The starting design is a 65-residue minibinder that rests its second and third helices against an SMI1/KNR4 family protein from Cystobacterineae.

Target sequence: MARYTVRLDTVPTGHSLPPLLADFGKWLGTKTYGSLGYFELSATEVPREWNPEVAERLQRDAVCFLNLPDGSLLALLRFDAEAPPAVVLLGSEGEARTVSSSLEGLLHAIAGGNTDLSDIDEDGDGRQALSDWLDETGVDVPDVADAPDFKVYLAGGA

Starting design: SEEEESEAAKKFREKLREHLAKSASDKEMRKVMKQAMKELAEVFPPSFVFRVAREIYREIRRERR

Predicted starting complex, target first:
């Protein structure tokens, strides 16, 4: 059975990935493709054409890390330099929203089928394995304030 | 071979286009696409399956605008 595609070892200049994302990528690369939904992990620069008005700011503050089949992207976004990154959706049709206040929260949402992303939330036979891995690794959702909505970031200007 | 993948992708697109043409909603379209990706992934590499899915999504959304 084929495994997930994971390309996290080359990171856009000026960015670093959280160690947890690299750990998840190594784990995911051993799993049967489709068991947690149909997506790819790839660290890439935010495409300028997604929102040209704020492209420079977005490219500075965010890094894309997950590709969905319809061309939508998930990114780690620092709403400010001192806050931990949150997970936001760059929708292929222009949808913009915060998916999770943390990477840890996203991983738990994937394990529970509660991401509100249909390409991921289908009943998958790999969810228990992810839940077990999160427990074994000690991944807990941090007790932090909810991240702002991504649209608030975008409205804050160029 | 690349030519064989191209022919398989063409047939896959034709079958999927028929099913998706009857889809009433974005949710139903995603369900059909996900099932198709599952079937195609049994025969083809995931990167090929993913690329084909993205191409078909783009085509269908363009047609429904």
């Amino acid at each position: 059975m084929a495994r997930y595609t994971v390309r996290l070892d080359t990171v856009p200049t000026g960015h670093s990935l959280p160690p947890l994302l690299a750990d998840f990528g190594k784990w995911l690369g051993t799993k049967t493709y489709g068991s947690l939904g149909y997506f790819e992990l790839s660290a890439t620069e935010v495409p300028r054409e997604w929102n040209p008005e704020v492209a420079e700011r977005l490219q500075r503050d965010a890094v894309c890390f997950l590709n969905l089949p319809d061309g939508s992207l998930l990114a780690l976004l620092r709403f400010d330099a001192e806050a931990p990154p949150a997970v936001v959706l760059l929708g292929s049709e222009g949808e913009a929203r915060t998916v999770s206040s943390s990477l840890e929260g996203l991983l738990h949402a994937i394990a529970g089928g509660n991401t509100d992303l249909s390409d991921i939330d289908e009943d998958g036979d790999g969810r228990q394995a992810l839940s077990d891995w999160l427990d074994e690794t000690g991944v807990d959702v941090p007790d932090v304030a909810d991240a702002p909505d991504f649209k608030v970031y975008l409205a804050g200007g160029a | 071979s690349e030519e064989e993948e191209s022919e398989a992708a063409k047939k896959f697109r034709e079958k999927l286009r028929e099913h998706l043409a009857k889809s009433a909603s974005d949710k139903e379209m995603r369900k059909v696409m996900k099932q198709a990706m599952k079937e195609l992934a049994e025969v083809f590499p995931p990167s090929f399956v993913f690329r084909v899915a993205r191409e078909i999504y783009r085509e269908i959304r363009r047609e429904r605008r």

All structures and binding outcomes here are computed, not measured. Target residues are labelled as such; all others belong to the binder.

Met37, Phe50, Arg54 and Tyr57 surround target Pro69, while Ala41 and Pro46 meet target Tyr33. Arg30, Lys34 and Arg61 form salt bridges with acidic target residues. Each trial modifies the parent sequence, meaning the best design so far.

## Trial 1

Problem: Ala41 and Pro46 touch target Tyr33, Phe50 lies against target Phe39 and Pro69, and Arg61 pairs with target Asp70 and Glu93. How does changing Ala41 to Asp, Pro46 to Val, Phe50 to Gly and Arg61 to Lys affect the bound state?

Solution: It is predicted to be greatly destabilised, and the parent sequence stays. No reliable placement emerges. Glycine may loosen the third helix, but no single change can be blamed.

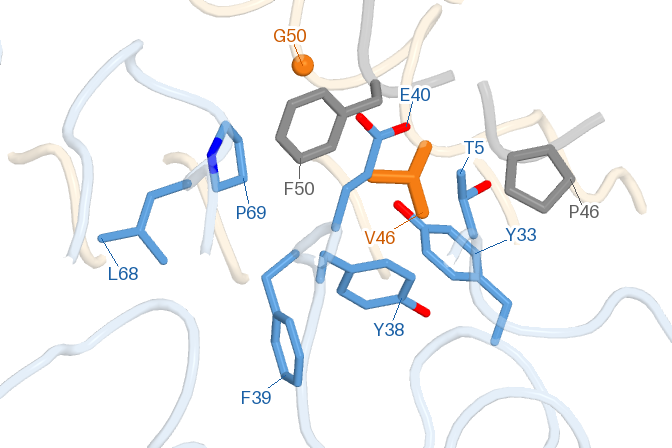
Pro46 to Val and Phe50 to Gly overlaid on the parent pose near target Tyr33 and Phe39, with old side chains gray, new ones orange and target residues blue. Throughout, dashed lines are the polar contacts of just the one model drawn; some don't hold up in repeat predictions, and the text doesn't count them.

## Trial 2

Problem: Lys38 grazes target Tyr38, and Tyr57 rests on target Pro69 and Asp70. Does changing Lys38 to Asn and Tyr57 to Gln improve recognition?

Solution: No, predicted recognition worsens sharply, and both are dropped. The binder's position becomes uncertain, perhaps because smaller amides cover less of the target.

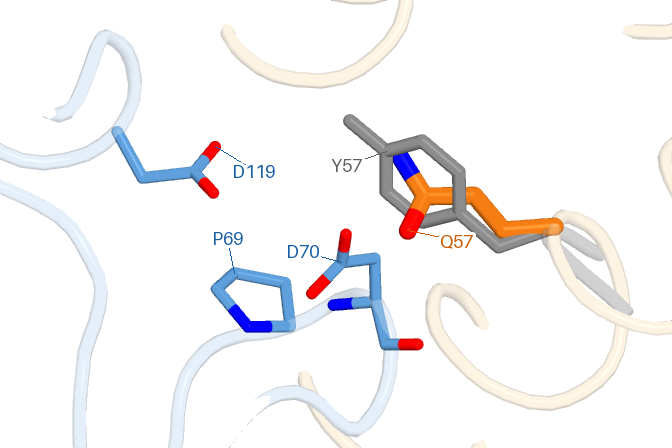
Tyr57 to Gln overlaid on the parent pose near target Pro69 and Asp70.

## Trial 3

Problem: Phe50 contacts target Phe39, Glu40 and Asn67 through Pro69; Ala53 brushes that proline. Does changing Phe50 to Asp and Ala53 to Gly lose or gain affinity?

Solution: The variant loses much predicted affinity and is discarded. Its complex is unresolved, though aspartate could repel target Glu40 and glycine could weaken the helix.

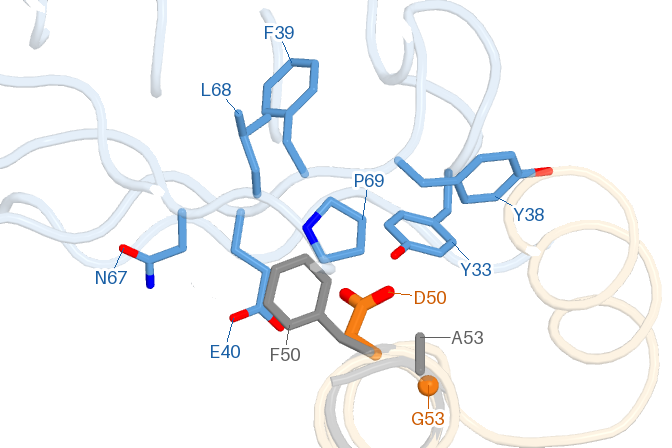
Phe50 to Asp and Ala53 to Gly overlaid on the parent pose near target Glu40 and Pro69.

## Trial 4

Problem: Pro46 meets target Ala2 and Tyr33, and Tyr57 meets target Pro69 and Asp70. Explain whether changing Pro46 to Val and Tyr57 to Phe gains or loses affinity.

Solution: Predicted affinity falls steeply, so neither is kept. No dependable arrangement is found. Proline's rigidity near the start of the helix, tyrosine's hydroxyl, or both may matter.

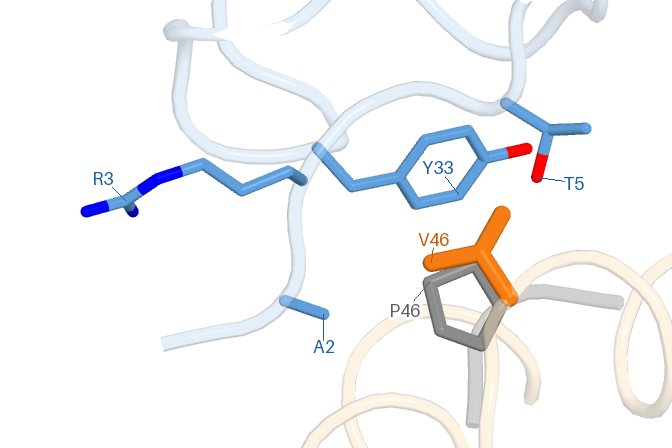
Pro46 to Val beside target Ala2 and Tyr33.

## Trial 5

Problem: Arg30 pairs with target Asp70 and Asp119, Lys34 pairs with target Glu122, and Met37 and Tyr57 touch target Pro69. Would changing Arg30 to Asp, Lys34 to Ala, Met37 to Arg and Tyr57 to His hurt binding?

Solution: Yes, it is predicted to hurt badly, and the parent sequence stands. The binder cannot be placed reliably. Removing two salt-bridging residues while adding an acid plausibly suits this acidic surface poorly.

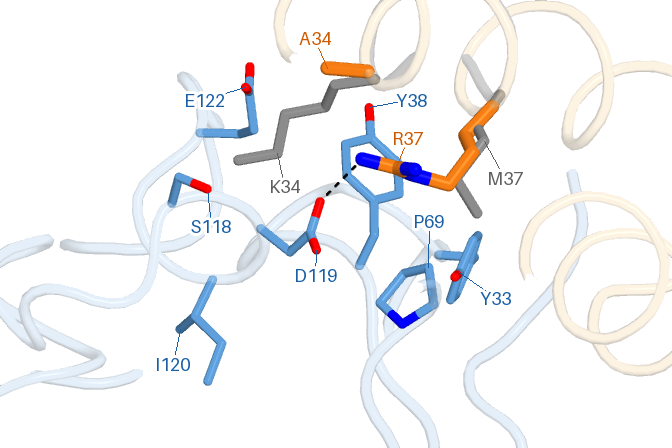
Lys34 to Ala and Met37 to Arg near target Tyr38, Pro69 and Glu122.

## Trial 6

Problem: Lys38 skims target Tyr38, and Tyr57 covers target Pro69 and Asp70. How would you characterise the bound state after changing Lys38 to Leu and Tyr57 to Glu?

Solution: The modelled complex is strongly destabilised, and both are rejected. Its geometry is uncertain, but replacing a ring with an acid beside target Asp70 may cause repulsion.

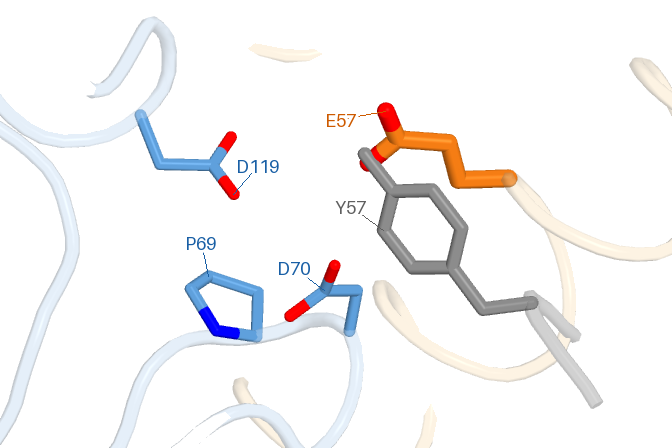
Tyr57 to Glu near target Pro69, Asp70 and Asp119.

## Trial 7

Problem: Phe50 lies against target Phe39, Glu40, Asn67, Leu68 and Pro69. Does changing Phe50 to Ser confer improved recognition?

Solution: Yes, predicted recognition improves, and this becomes the parent sequence. Ser50 hydrogen-bonds to target Tyr33 and Glu40, and Val49 now settles against that tyrosine. These gains apparently offset the lost ring at this partly polar site.

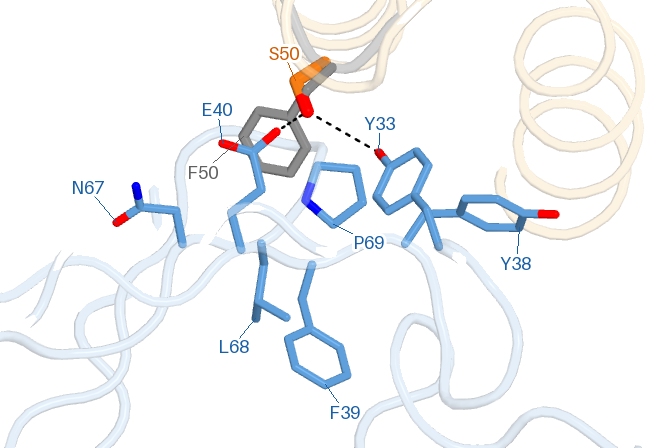
Phe50 to Ser among target Tyr33, Phe39 and Glu40.

## Trial 8

Problem: Arg58 makes no lasting target contact. Is affinity lost or gained by changing Arg58 to Leu?

Solution: Predicted affinity is lost, so Arg58 stays. Leu58 only brushes target Asp70, while Arg61 loses its salt bridge to that aspartate and its hydrogen bond to target Ser92. The cost may therefore be indirect.

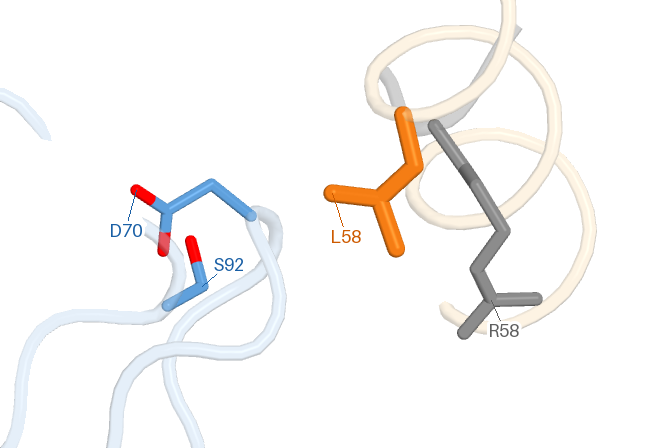
Arg58 to Leu near target Asp70 and Ser92.

## Trial 9

Problem: Lys38 now rests against target Tyr38. Explain whether changing Lys38 to Phe gains or loses affinity.

Solution: Computed affinity drops greatly, and Lys38 is retained. No trustworthy binding mode remains. A rigid ring may fit poorly where a flexible, positive side chain lay beside the tyrosine.

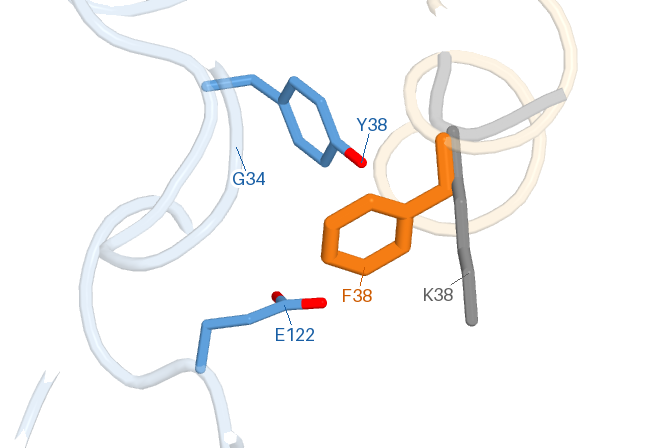
Lys38 to Phe overlaid on the parent pose near target Tyr38 and Glu122.

## Trial 10

Problem: Glu42 has no consistent target partner, and Ser50 hydrogen-bonds to target Tyr33 and Glu40. Would changing Glu42 to Lys and Ser50 to Phe hurt binding?

Solution: Yes, it is predicted to hurt, and neither is adopted. Phe50 regains its original contacts, but the serine's hydrogen bonds disappear and Val49 leaves target Tyr33. Undoing trial 7 could explain the loss, although Lys42 may contribute.

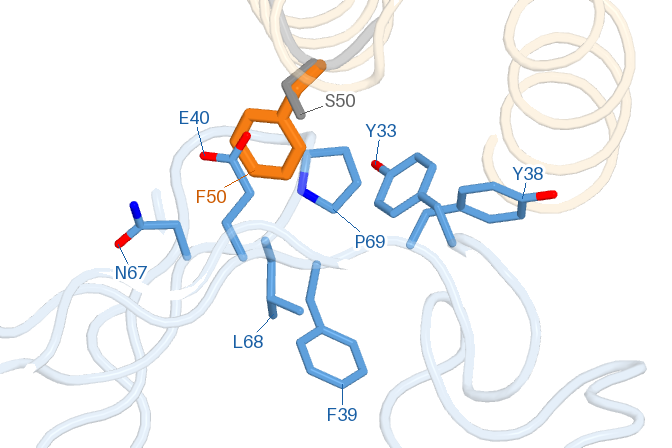
Ser50 to Phe among target Tyr33, Phe39 and Glu40.

## Trial 11

Problem: Met33 lacks a persistent contact, and Lys34 now only grazes target Tyr38, Asp121 and Glu122. How does changing Met33 to Gln and Lys34 to Arg affect the bound state?

Solution: It is greatly destabilised in the prediction, and the parent sequence stays. Gln33 hydrogen-bonds to the backbone of target Pro69, and Arg34 forms salt bridges with target Asp119 and Glu122. However, Tyr57 leaves target Pro69 and Arg61 loses target Asp70, suggesting that one helix gains at the other's expense.

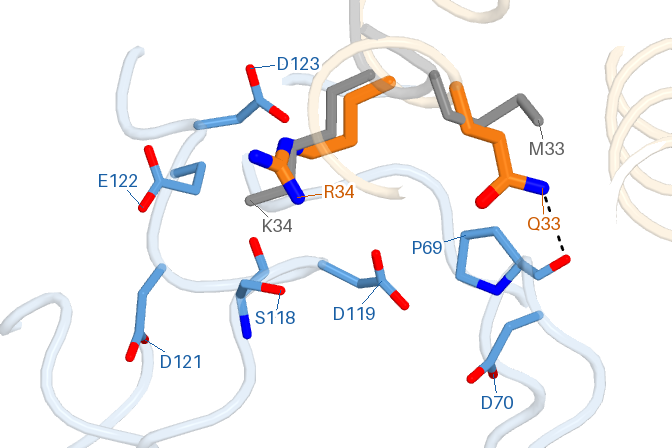
Met33 to Gln and Lys34 to Arg near target Pro69, Asp119 and Glu122.

## Trial 12

Problem: Ser25, in a loop, and Arg58 lack lasting contacts; Lys34 skims target Tyr38 and Glu122; Ser50 bonds to target Tyr33 and Glu40. Does changing Ser25 to Asn, Lys34 to Arg, Ser50 to Phe and Arg58 to Leu improve recognition?

Solution: Yes, predicted recognition improves, and all four enter the parent sequence. Arg34 lies against target Tyr38 and Glu122 and forms a salt bridge with target Asp123. Phe50 recovers its contacts, Leu58 brushes target Asp70 and Gly71, and Asn25 has no regular partner. Met33 and Arg54 reach target Pro69 as Tyr57 leaves it, while Ala41 leaves target Tyr33.

Three of these changes appeared in unsuccessful variants, so their value probably depends on the combination.

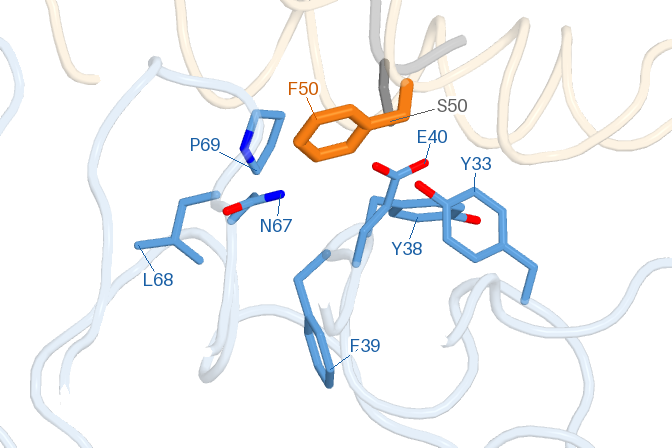
Ser50 to Phe beside target Phe39, Leu68 and Pro69.

## Trial 13

Problem: Arg34 pairs with target Asp123, and terminal Arg65 with target Glu93. Does changing Arg34 to Glu and Arg65 to Glu lose or gain affinity?

Solution: Expected affinity falls sharply, and both arginines stay. No convincing complex forms, probably because two attractions become repulsions.

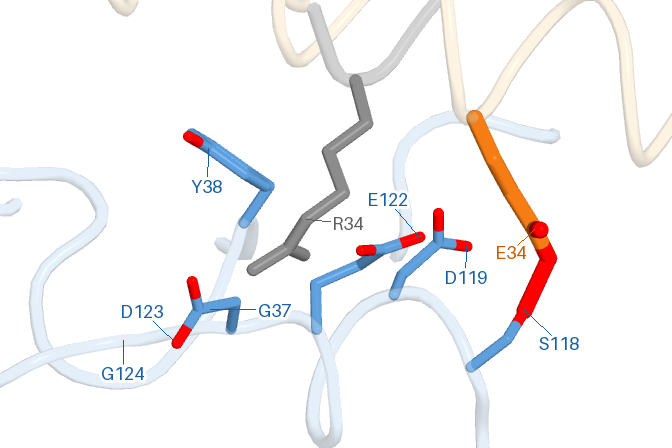
Arg34 to Glu near target Asp119, Glu122 and Asp123.

## Trial 14

Problem: Arg30 bridges target Asp70 and Asp119, and Met33 rests on target Pro69. Explain whether changing Arg30 to Lys and Met33 to Gln gains or loses affinity.

Solution: The variant gains predicted affinity and becomes the parent sequence. Lys30 preserves both salt bridges, Gln33 keeps the proline contact while hydrogen-bonding to its backbone, and Leu58 settles onto target Gly71. The added bond may help, though trial 11 shows that it guarantees nothing.

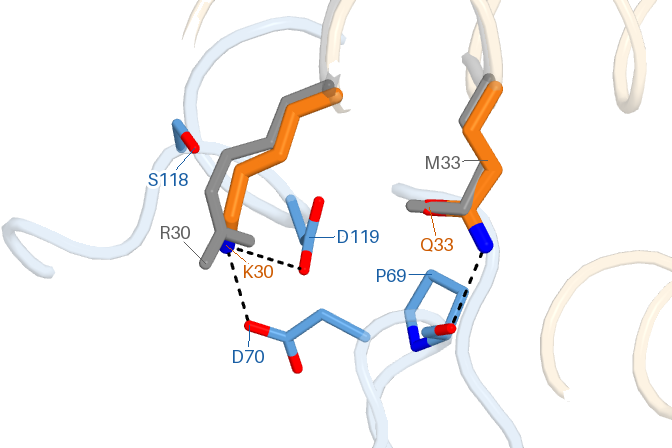
Arg30 to Lys and Met33 to Gln near target Pro69, Asp70 and Asp119.

## Trial 15

Problem: Gln33 bonds to the backbone of target Pro69, and Tyr57 touches target Asp70. Would changing Gln33 to Glu and Tyr57 to Asn hurt binding?

Solution: Yes, it is predicted to hurt severely, and both are discarded. Glu33 loses the hydrogen bond and sits near target Asp119, which likely repels it. Asn57 still touches target Asp70, but Lys38 leaves target Tyr38 and Leu58 leaves target Gly71.

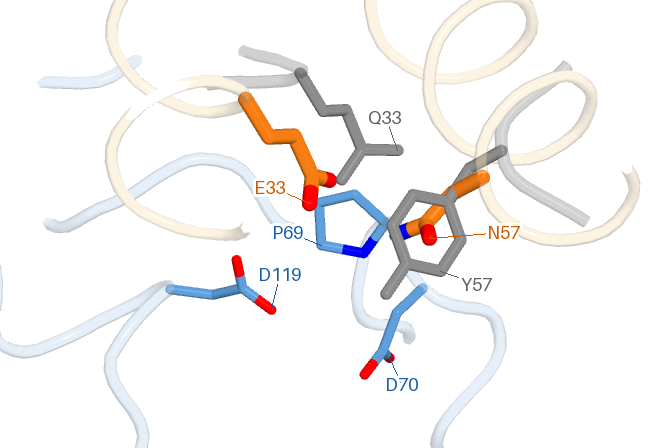
Gln33 to Glu and Tyr57 to Asn near target Pro69, Asp70 and Asp119.

## Trial 16

Problem: Lys30 pairs with target Asp70 and Asp119, and Arg34 now with target Glu122. Phe50 spans target Phe39 and Pro69, and Leu58 meets target Gly71. What happens to the bound state on changing Lys30 to Phe, Arg34 to Ile, Phe50 to Leu and Leu58 to Phe?

Solution: It is predicted to be far less stable, and the parent sequence stands. The binder's placement is unreliable, possibly because hydrophobic side chains cannot replace the salt bridges.

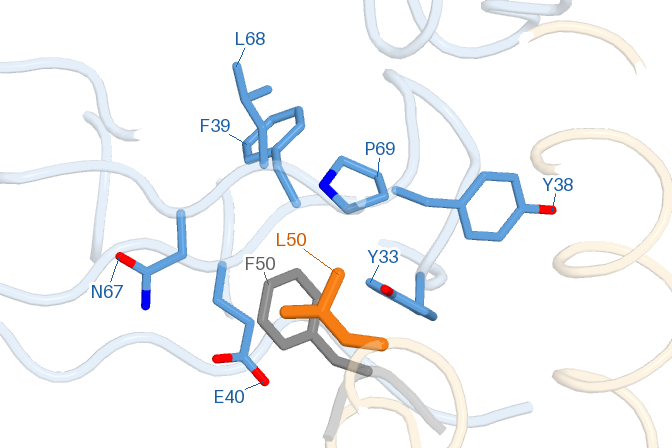
Phe50 to Leu beside target Phe39, Leu68 and Pro69.

## Trial 17

Problem: Gln33, Met37 and Phe50 all contact target Pro69, Met37 also meets target Tyr38, and Arg65 grazes target Glu93. Does changing Gln33 to Trp, Met37 to Glu, Phe50 to Tyr and Arg65 to Gln improve recognition?

Solution: No, predicted recognition worsens greatly, and none is kept. Without a dependable structure the cause is unclear, though added bulk and negative charge around the proline are candidates.

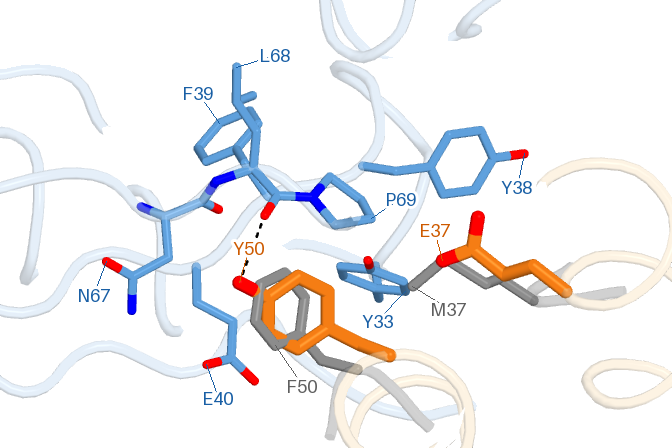
Phe50 to Tyr and Met37 to Glu near target Tyr38, Phe39 and Pro69.

## What the target wants

The best design comes from trial 14 and is predicted to bind far better than the start. It carries Ser25 to Asn, Arg30 to Lys, Met33 to Gln, Lys34 to Arg and Arg58 to Leu, and its interface is modelled with confidence.

Final design: SEEEESEAAKKFREKLREHLAKSANDKEMKKVQRQAMKELAEVFPPSFVFRVAREIYLEIRRERR

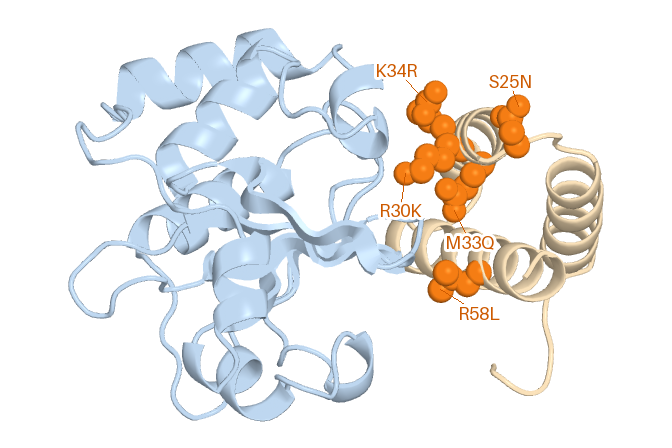
The final complex, with the target pale blue, the binder pale orange and side chains differing from the start as orange spheres.

The predictions favor positive side chains facing the target's acids: Lys30 at target Asp70 and Asp119, Arg34 at target Glu122 and Asp123, and Arg61 at target Glu93. They also favor enclosing target Pro69 with Met37, Phe50, Arg54 and a hydrogen-bond donor, Gln33. Position 50 allows alternatives, since serine outperforms phenylalanine in the starting background.

Around this centre, the favored design sets Lys38 against target Tyr38, Pro46 and Val49 against target Tyr33, Tyr57 against target Asp70, and Leu58 against target Gly71. Gln33, Arg34 and Leu58 succeed only in certain combinations.

The predictions disfavor phenylalanine at position 38. They also disfavor every variant that introduces an acid at the interface, puts glycine in the third helix or replaces Tyr57, although those changes are tested only alongside others.